# Mutating a minibinder against three prime repair exonuclease 1

The binder covers a broad surface of *Bactrocera* three prime repair exonuclease 1: a floor of largely hydrophobic strands, bordered by helices and loops, with an acidic patch at one side. The binder itself is a three-helix, 69-residue protein.

Target sequence: MSKTENRRIGSFVVLDLETSTYDGNLRNLSIMELTMYGFPAKDLQTDPIRVTRTSEMCVPPPSPNLNKLTLIINPRRVIYPKSTDSTGLDNNMLENESHFDENCACLIVNFLNRLPQPVCLVAHNGDRHDFLIVKNMFNKLSMKLPNNIHFVDSLHAFRRIDFDPTFQTRPNGKYTPKGVYM

Starting binder: MSRREKALKKLVKAFEAAMKEIKEADGPTEESLELIEQQLRAIVKFAELFGDDALDPDNPNGIVAFFRR

A model of the two together, with the target as the first chain:
Amino acid sequence: MSKTENRRIGSFVVLDLETSTYDGNLRNLSIMELTMYGFPAKDLQTDPIRVTRTSEMCVPPPSPNLNKLTLIINPRRVIYPKSTDSTGLDNNMLENESHFDENCACLIVNFLNRLPQPVCLVAHNGDRHDFLIVKNMFNKLSMKLPNNIHFVDSLHAFRRIDFDPTFQTRPNGKYTPKGVYM
Amino acid sequence: MSRREKALKKLVKAFEAAMKEIKEADGPTEESLELIEQQLRAIVKFAELFGDDALDPDNPNGIVAFFRR
């Protein structure tokens, strides 16, 4: 199998978690709901694109055939009211669901591995939240996520752009992007 | 400063906003998933217009490298 072909991203997977508590102690969090949505990279390149006179791209219609995984998981912990308020899930609703066990981890691994490789796994604030929680759940089972995954936190890009030297604070202390005025 | 930098900033901010909506909502909706796909496609096509391979994880103008540093 070609090394160069396997290096290019084959799929983007959006990851989102809902957890049993809303506090900042990640070691106490248990997953109640895990969702993954796969976007094959090939489908992102195949449609024609038009460039307008302003260099804006015309966005093609979305693909109808996303691969999706949604797992409802018994956290085996008391679900805090704030988590129930945001998710609609409580302990009574989840009492008959399987917990995060080896079968659950295998489903996640198999879902990722059946997608075009390698996978770029994307989560908002994932470096500080979702990725750590999932890795911790796998570590408790002595299991590992597939090793050919590129983890990407979508939150960081905004802050990196804002720290570009061309966007330094103006003399009165307020932020003004360089060369952009109406 | 450059039109390329300004356009890329807009695309990345739109993608981050869509990802934030999924995190803050009770799961993704059909509309938010369609928006995510559209934003990913826009970023890929934008890089290709400038001769860059967005899907190469080592390309500094690719999706992976751009979001990491």

Every structure and effect described here is a computer prediction, not a measurement. Mutated residues belong to the binder, and the residues they touch belong to the target.

Mutant 1. Leu55Lys, Ile63Thr and Val64Glu replace a loop leucine nestled among Arg8, Ile9, Phe12, Ala41 and Gln45, and helix 3 residues touching Phe12 and Ile9, respectively. In silico, affinity falls far below the starting design's. No reliable pose emerges, perhaps because polar groups now face a greasy surface.

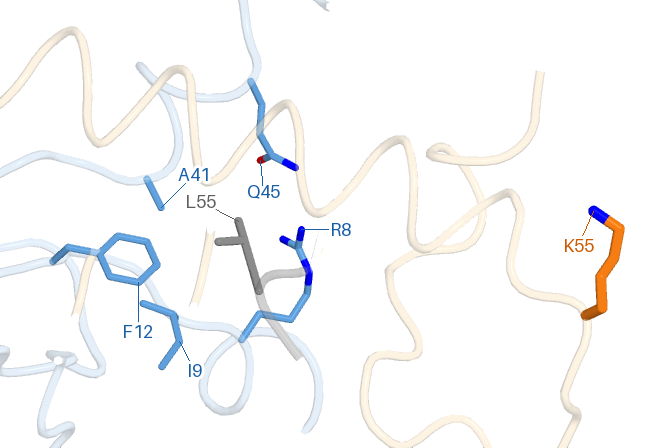
Leu55Lys, overlaid on the earlier pose near Ile9, Phe12 and Ala41, with the old side chain gray, the new one orange and target residues blue. The close-ups each come from a single predicted structure, whose polar contacts are dashed; the text goes by what most predictions agree on, which may be fewer bonds.

Mutant 2. Ala54Pro changes a loop residue with no lasting target contact. It sharply impairs predicted binding, and the binder cannot be placed with confidence. Proline may distort the backbone that positions the neighboring Leu55.

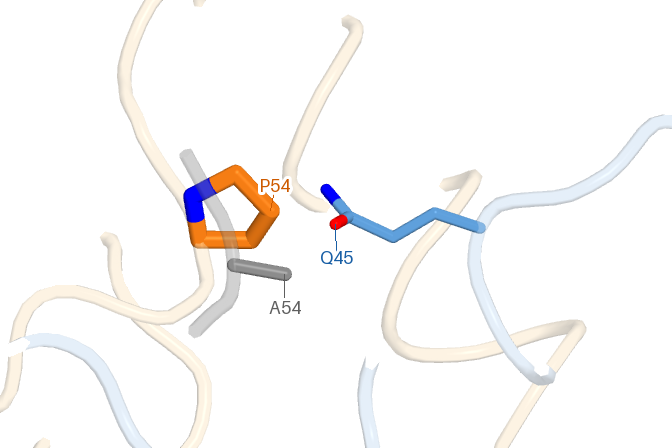
Ala54Pro and the target's Gln45.

Mutant 3. Lys9His, Leu40Ala, Lys45Leu and Asp53Ser alter, in order, contacts with Ile161, packing against Phe12, Phe39 and Leu44, a hydrogen bond to Gln45, and a salt bridge to Arg8. The affinity forecast is a steep decline. With no trustworthy pose, the cause is unresolved.

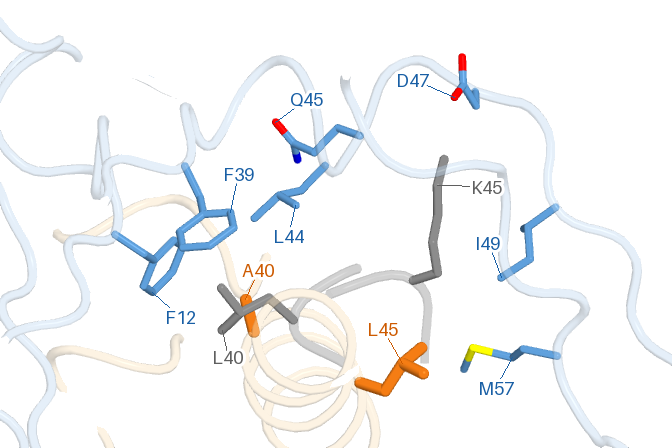
Lys45Leu and Leu40Ala, overlaid on the earlier pose near Phe12, Phe39, Leu44 and Gln45.

Mutant 4. Val12Phe, Ser32Lys, Leu33Ile and Glu37Ile come together. Val12 grazes Ala157, Ser32 has no regular partner, Leu33 touches Tyr37 and Leu66, and Glu37 meets Phe39 and Ser63. Computed affinity improves, making this the best design so far. In a shifted pose, Lys32 forms salt bridges with Asp16 and Glu18, Ile33 reaches Val14, Thr35 and Tyr37, Ile37 lies against Phe39, and the new phenylalanine meets Ala157. Charge pairing and hydrophobic fit may both contribute.

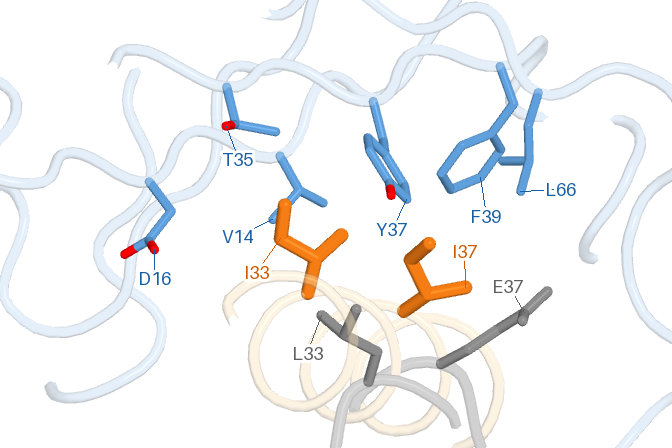
Glu37Ile and Leu33Ile near Val14, Tyr37 and Phe39, with the old binder overlaid on the new pose.

Mutant 5. Glu5Ile, Gln39Tyr and Val44Trp change residues that bond backbone to backbone with Asp162, brush Ser154 and rest on Leu44, respectively. Predicted binding suffers badly against the best design so far. Trp44 spreads onto Ala41 and Gln45, but the binder moves and its Lys45 loses hydrogen bonds. Tryptophan may be too bulky here.

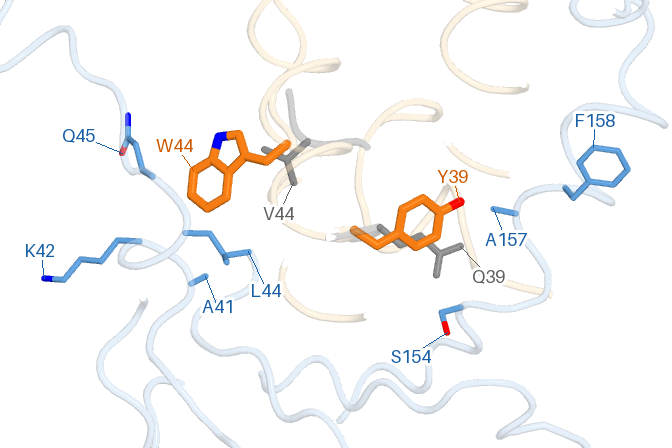
Val44Trp and Gln39Tyr with Ala41, Leu44, Gln45 and Ser154.

Mutant 6. Ala42Arg and Val64Leu affect a helix 2 residue clear of the target and a valine touching His150. The affinity forecast is essentially unchanged, and neither is kept. Arg42 finds no partner, while Leu64 adds Ile9, a gain possibly offset by losses elsewhere.

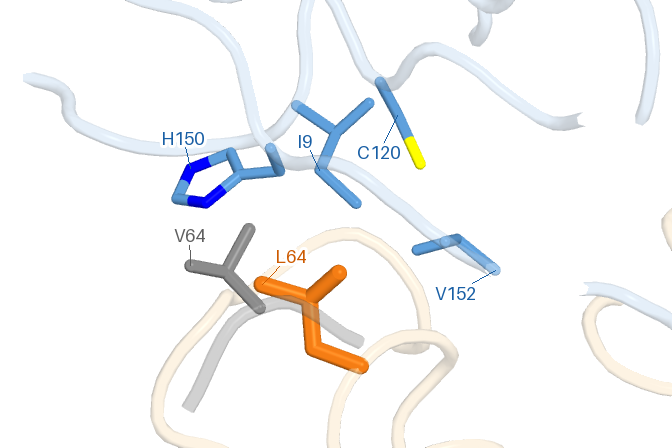
Val64Leu with Ile9 and His150.

Mutant 7. Thr29Ser trims a helix 2 residue that hydrogen-bonds to Asp16 and Glu18 and touches Thr35. In silico, affinity rises, and the mutation is kept. Serine preserves the hydrogen bonds but leaves Thr35, suggesting that the hydroxyl fits this acidic patch better without a methyl beside it.

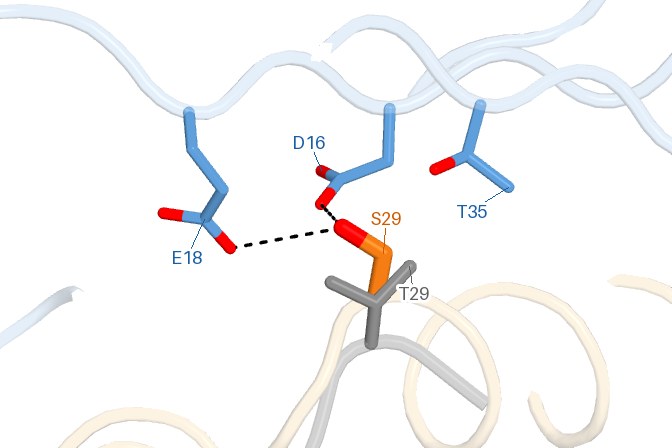
Thr29Ser with Asp16, Glu18 and Thr35.

Mutant 8. Gln39Phe, Arg41Lys and Leu55Phe replace a glutamine skimming Ser154, an arginine paired with Asp47, and the loop leucine beside Phe12. Together they strengthen predicted binding, and all are carried forward. Lys41 gives up the salt bridge and the binder's Phe39 makes little contact. Phe55 retains the backbone bond to Ile9 and reaches Leu44, so it may fill that pocket better.

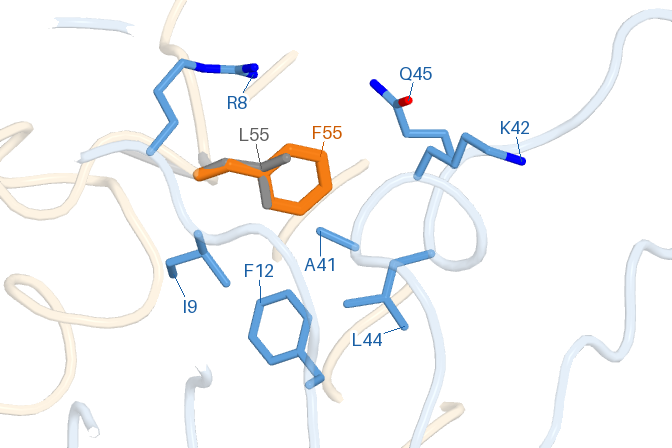
Leu55Phe with Ile9, Phe12, Ala41 and Leu44.

Mutant 9. Met19Gln, Asp58Val and Ala65Val change a methionine against His124, an aspartate paired with Arg7, and an alanine without steady contacts. The forecast is a large drop in affinity. Gln19 turns up at Phe158 in a shifted pose, and Val65 brushes Arg160. Val58 cannot make the salt bridge, which may be part of the cost.

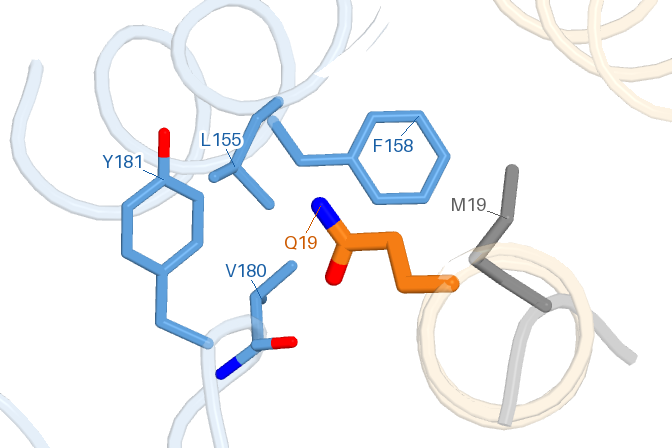
Met19Gln near Leu155 and Phe158, with the old binder overlaid on the new pose.

Mutant 10. Pro57Glu and Ile63Thr alter a loop proline against Arg7 and His150 and an isoleucine on Phe12. Modelled affinity declines steeply. Yet Glu57 adds hydrogen bonds to the same partners, and Thr63 still touches Phe12. The contacts offer no clear explanation, though the loop may miss proline's rigidity.

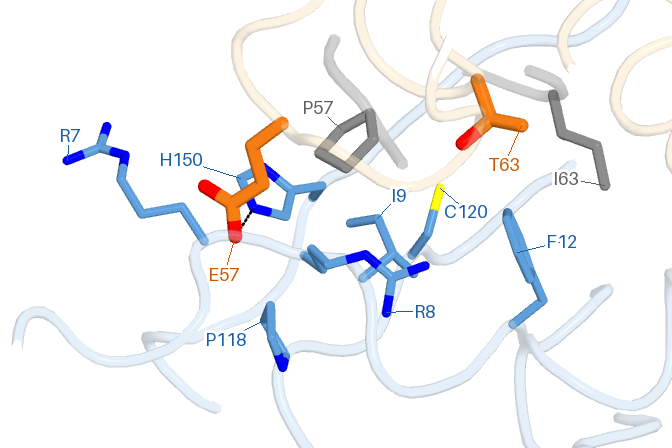
Pro57Glu and Ile63Thr with Arg7, Phe12 and His150.

Mutant 11. Phe15Ile, Phe55His, Phe66Leu and Arg69Glu are combined. Phe15 meets His124 and Ser154, Phe55 occupies its pocket, Phe66 grazes Ala157, and Arg69 is free. Predicted binding is much weaker. Ile15 loses its predecessor's partners, Leu66 remains peripheral, and Glu69 finds His156. His55 hydrogen-bonds to Gln45 but leaves Leu44, so reduced hydrophobic burial is a plausible cause.

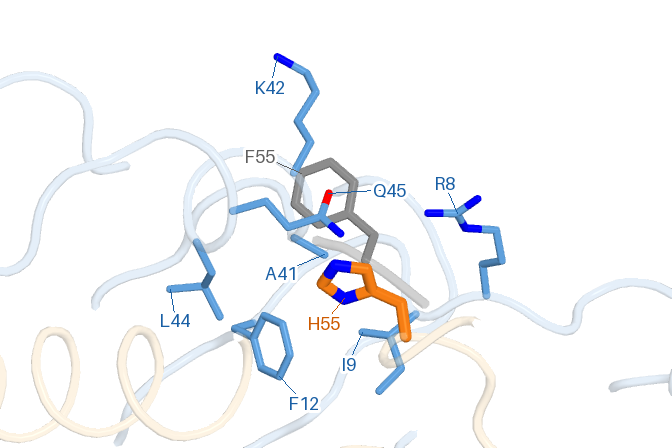
Phe55His with Phe12, Leu44 and Gln45.

Mutant 12. Phe12Ile, Glu16Gln, Ile33Val and Phe67His change two helix 1 residues near Leu155, the isoleucine on the strand floor, and a ring against Val152, Ser154 and Ala157. The affinity forecast is far lower. Ile12 and Gln16 move to Phe158, Val33 loses Leu15 and Asp16, and His67 holds no steady contact. Smaller or more polar side chains may cover these surfaces poorly.

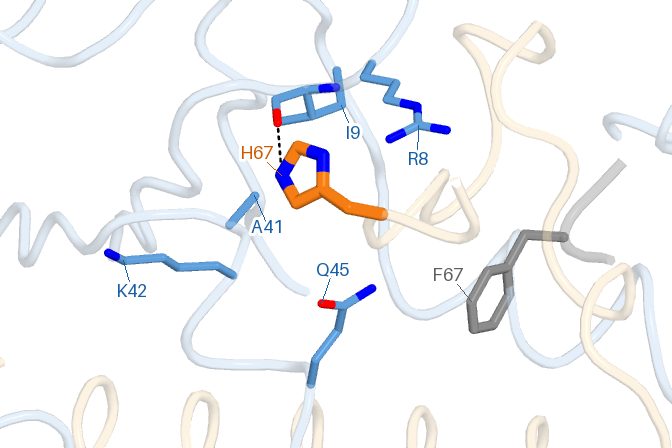
Phe67His with Arg8, Ile9 and Gln45, with the old binder overlaid on the new pose.

Mutant 13. Lys23Leu and Arg69Tyr replace a lysine just reaching His124 and the unengaged final residue. In silico, affinity is on par with the best design so far, which stands. Leu23 settles on His124 and Tyr69 on Arg159 and Arg160, but the binder's Phe15 loses contacts, perhaps cancelling the gain.

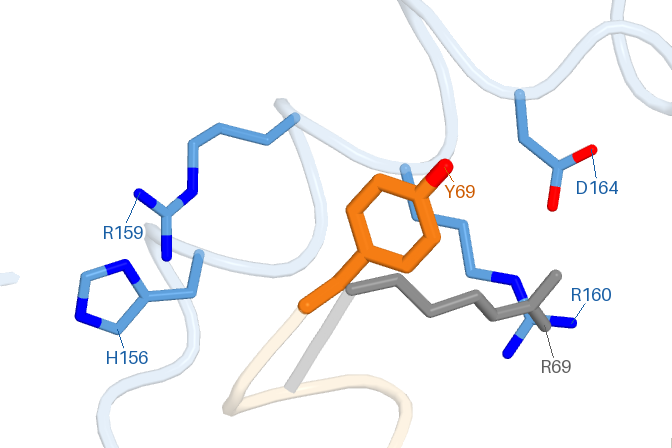
Arg69Tyr near Arg159 and Arg160, with the old binder overlaid on the new pose.

Mutant 14. Phe12Leu, Glu30Lys, Lys32His and Phe55Tyr alter residues on Leu155, on Tyr37, at the acidic patch and in the Phe12 pocket, respectively. They greatly impair predicted binding. Leu12 moves to Phe158, Lys30 hardly reaches Tyr37, and Tyr55 bonds to Ala41's backbone but leaves Leu44. His32 trades the salt bridges for a hydrogen bond to Asp16, probably a poorer match for the negative charge.

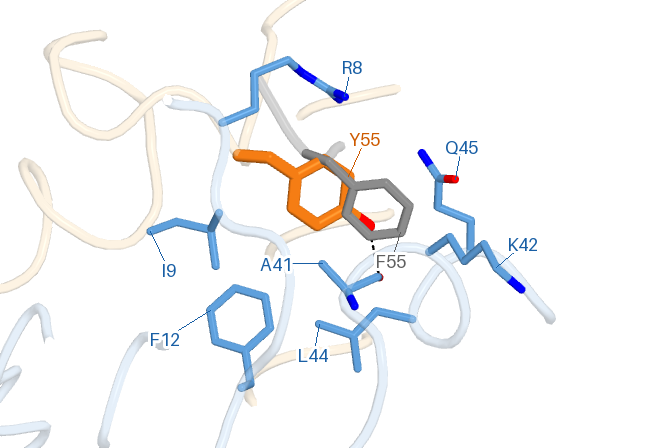
Phe55Tyr with Phe12, Ala41 and Leu44.

Mutant 15. Phe46Asn and Phe50Asp change residues in helix 2 and the following loop, neither steadily touching the target. The affinity forecast improves, giving a new best design so far. Asn46 stays clear and Asp50 only brushes Gln45, but the backbones of the binder's Leu49 and Gly51 now hydrogen-bond to Gln45. The benefit may come indirectly, through a reshaped loop.

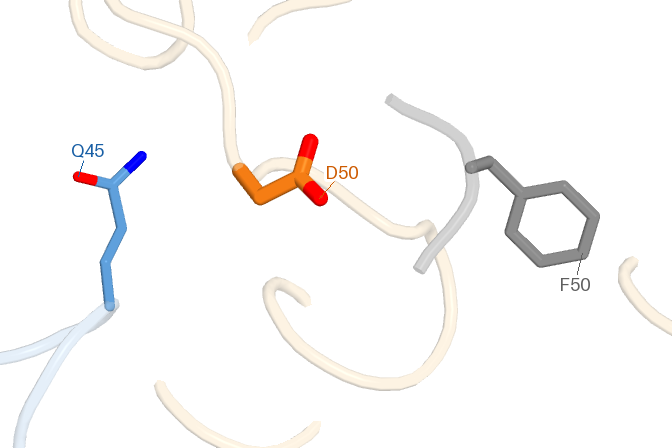
Phe50Asp near Gln45, with the old binder overlaid on the new pose.

Mutant 16. Ile36Leu, Gln38Trp, Val44Ser and Phe55Val replace residues that touch Val14, bond to Arg50's backbone, rest on Leu44 and Gln45, and fill the Phe12 pocket, respectively. Computed affinity plunges. Leu36 adds Ser154, but Trp38 loses the hydrogen bond, Ser44 leaves Gln45, and Val55 falls short of Lys42, Leu44 and Gln45. The pocket may be underfilled.

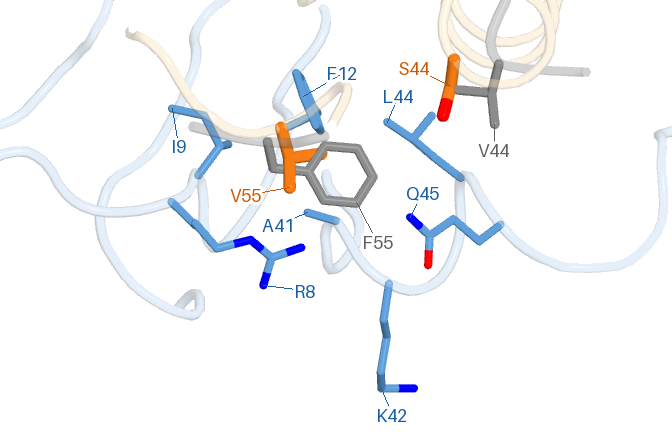
Phe55Val and Val44Ser with Phe12, Lys42, Leu44 and Gln45.

Mutant 17. Lys41Leu changes a lysine touching Leu44 and bonding to Pro48's backbone, while Phe55Leu restores the original pocket residue. The pair severely weakens predicted binding. Leu41 loses the hydrogen bond, and Leu55 no longer reaches Phe12, Lys42 or Leu44. This fits a preference for phenylalanine, though either mutation could be responsible.

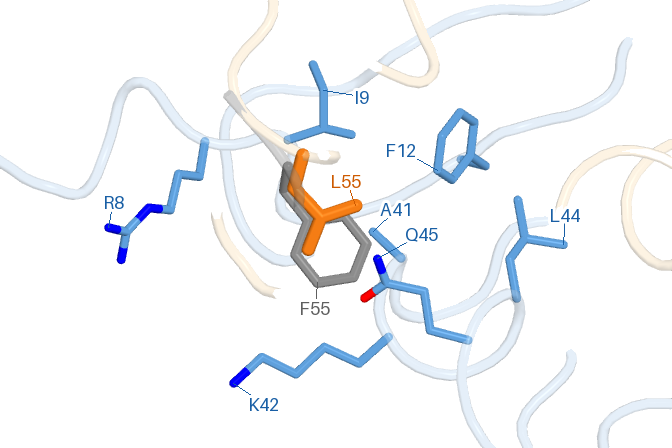
Phe55Leu with Phe12, Ala41, Leu44 and Gln45.

Mutant 18. Lys13Gln, Glu30Gln, Glu31Arg and Phe67Met alter a free lysine, glutamates against Tyr37 and Val59, and the ring on Val152, Ser154 and Ala157. The forecast is a major loss of affinity. Gln13 stays free and Gln30 keeps Tyr37, but Arg31 leaves Val59 and Met67 leaves Ala157. The binder's Lys32 also loses its salt bridge to Asp16, which may add to the damage.

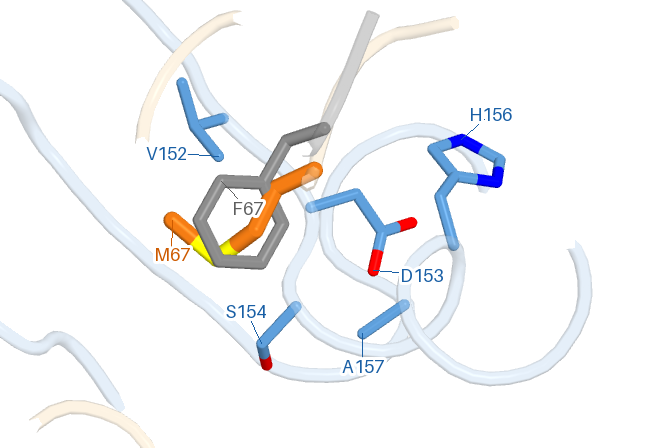
Phe67Met with Val152, Ser154 and Ala157.

The best design overall is mutant 15, which also carries the mutations of mutants 4, 7 and 8. It has a confidently modelled interface and is predicted to bind far better than the start.

Final binder: MSRREKALKKLFKAFEAAMKEIKEADGPSEEKIELIIQFLKAIVKNAELDGDDAFDPDNPNGIVAFFRR

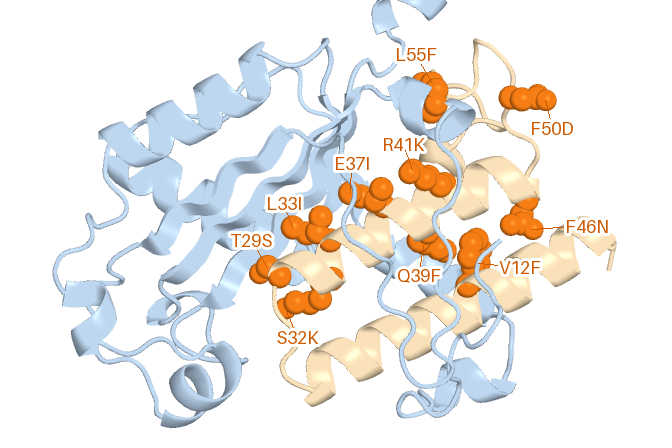
The final complex, with the target pale blue, the binder pale orange and side chains that differ from the start as orange spheres.

What does this target want? The predictions favor a small hydroxyl at binder position 29 and a lysine at 32, facing the target's Asp16 and Glu18, with isoleucines at 33 and 37 over the strands around Val14, Tyr37 and Phe39. They favor phenylalanine at 55, filling the pocket by the target's Phe12 and Leu44 while its backbone bonds to Ile9, and at 12 and 67, near the target's Ala157. Polar residues suit 46 and 50, and Asp58 supplies a salt bridge to Arg7.

The predictions argue against proline at 54 and, more tentatively, against great bulk at 44 or smaller or more polar replacements at 55 and 67. Only Thr29Ser and Ala54Pro are tested alone, so the other preferences are inferences from mutations made in groups.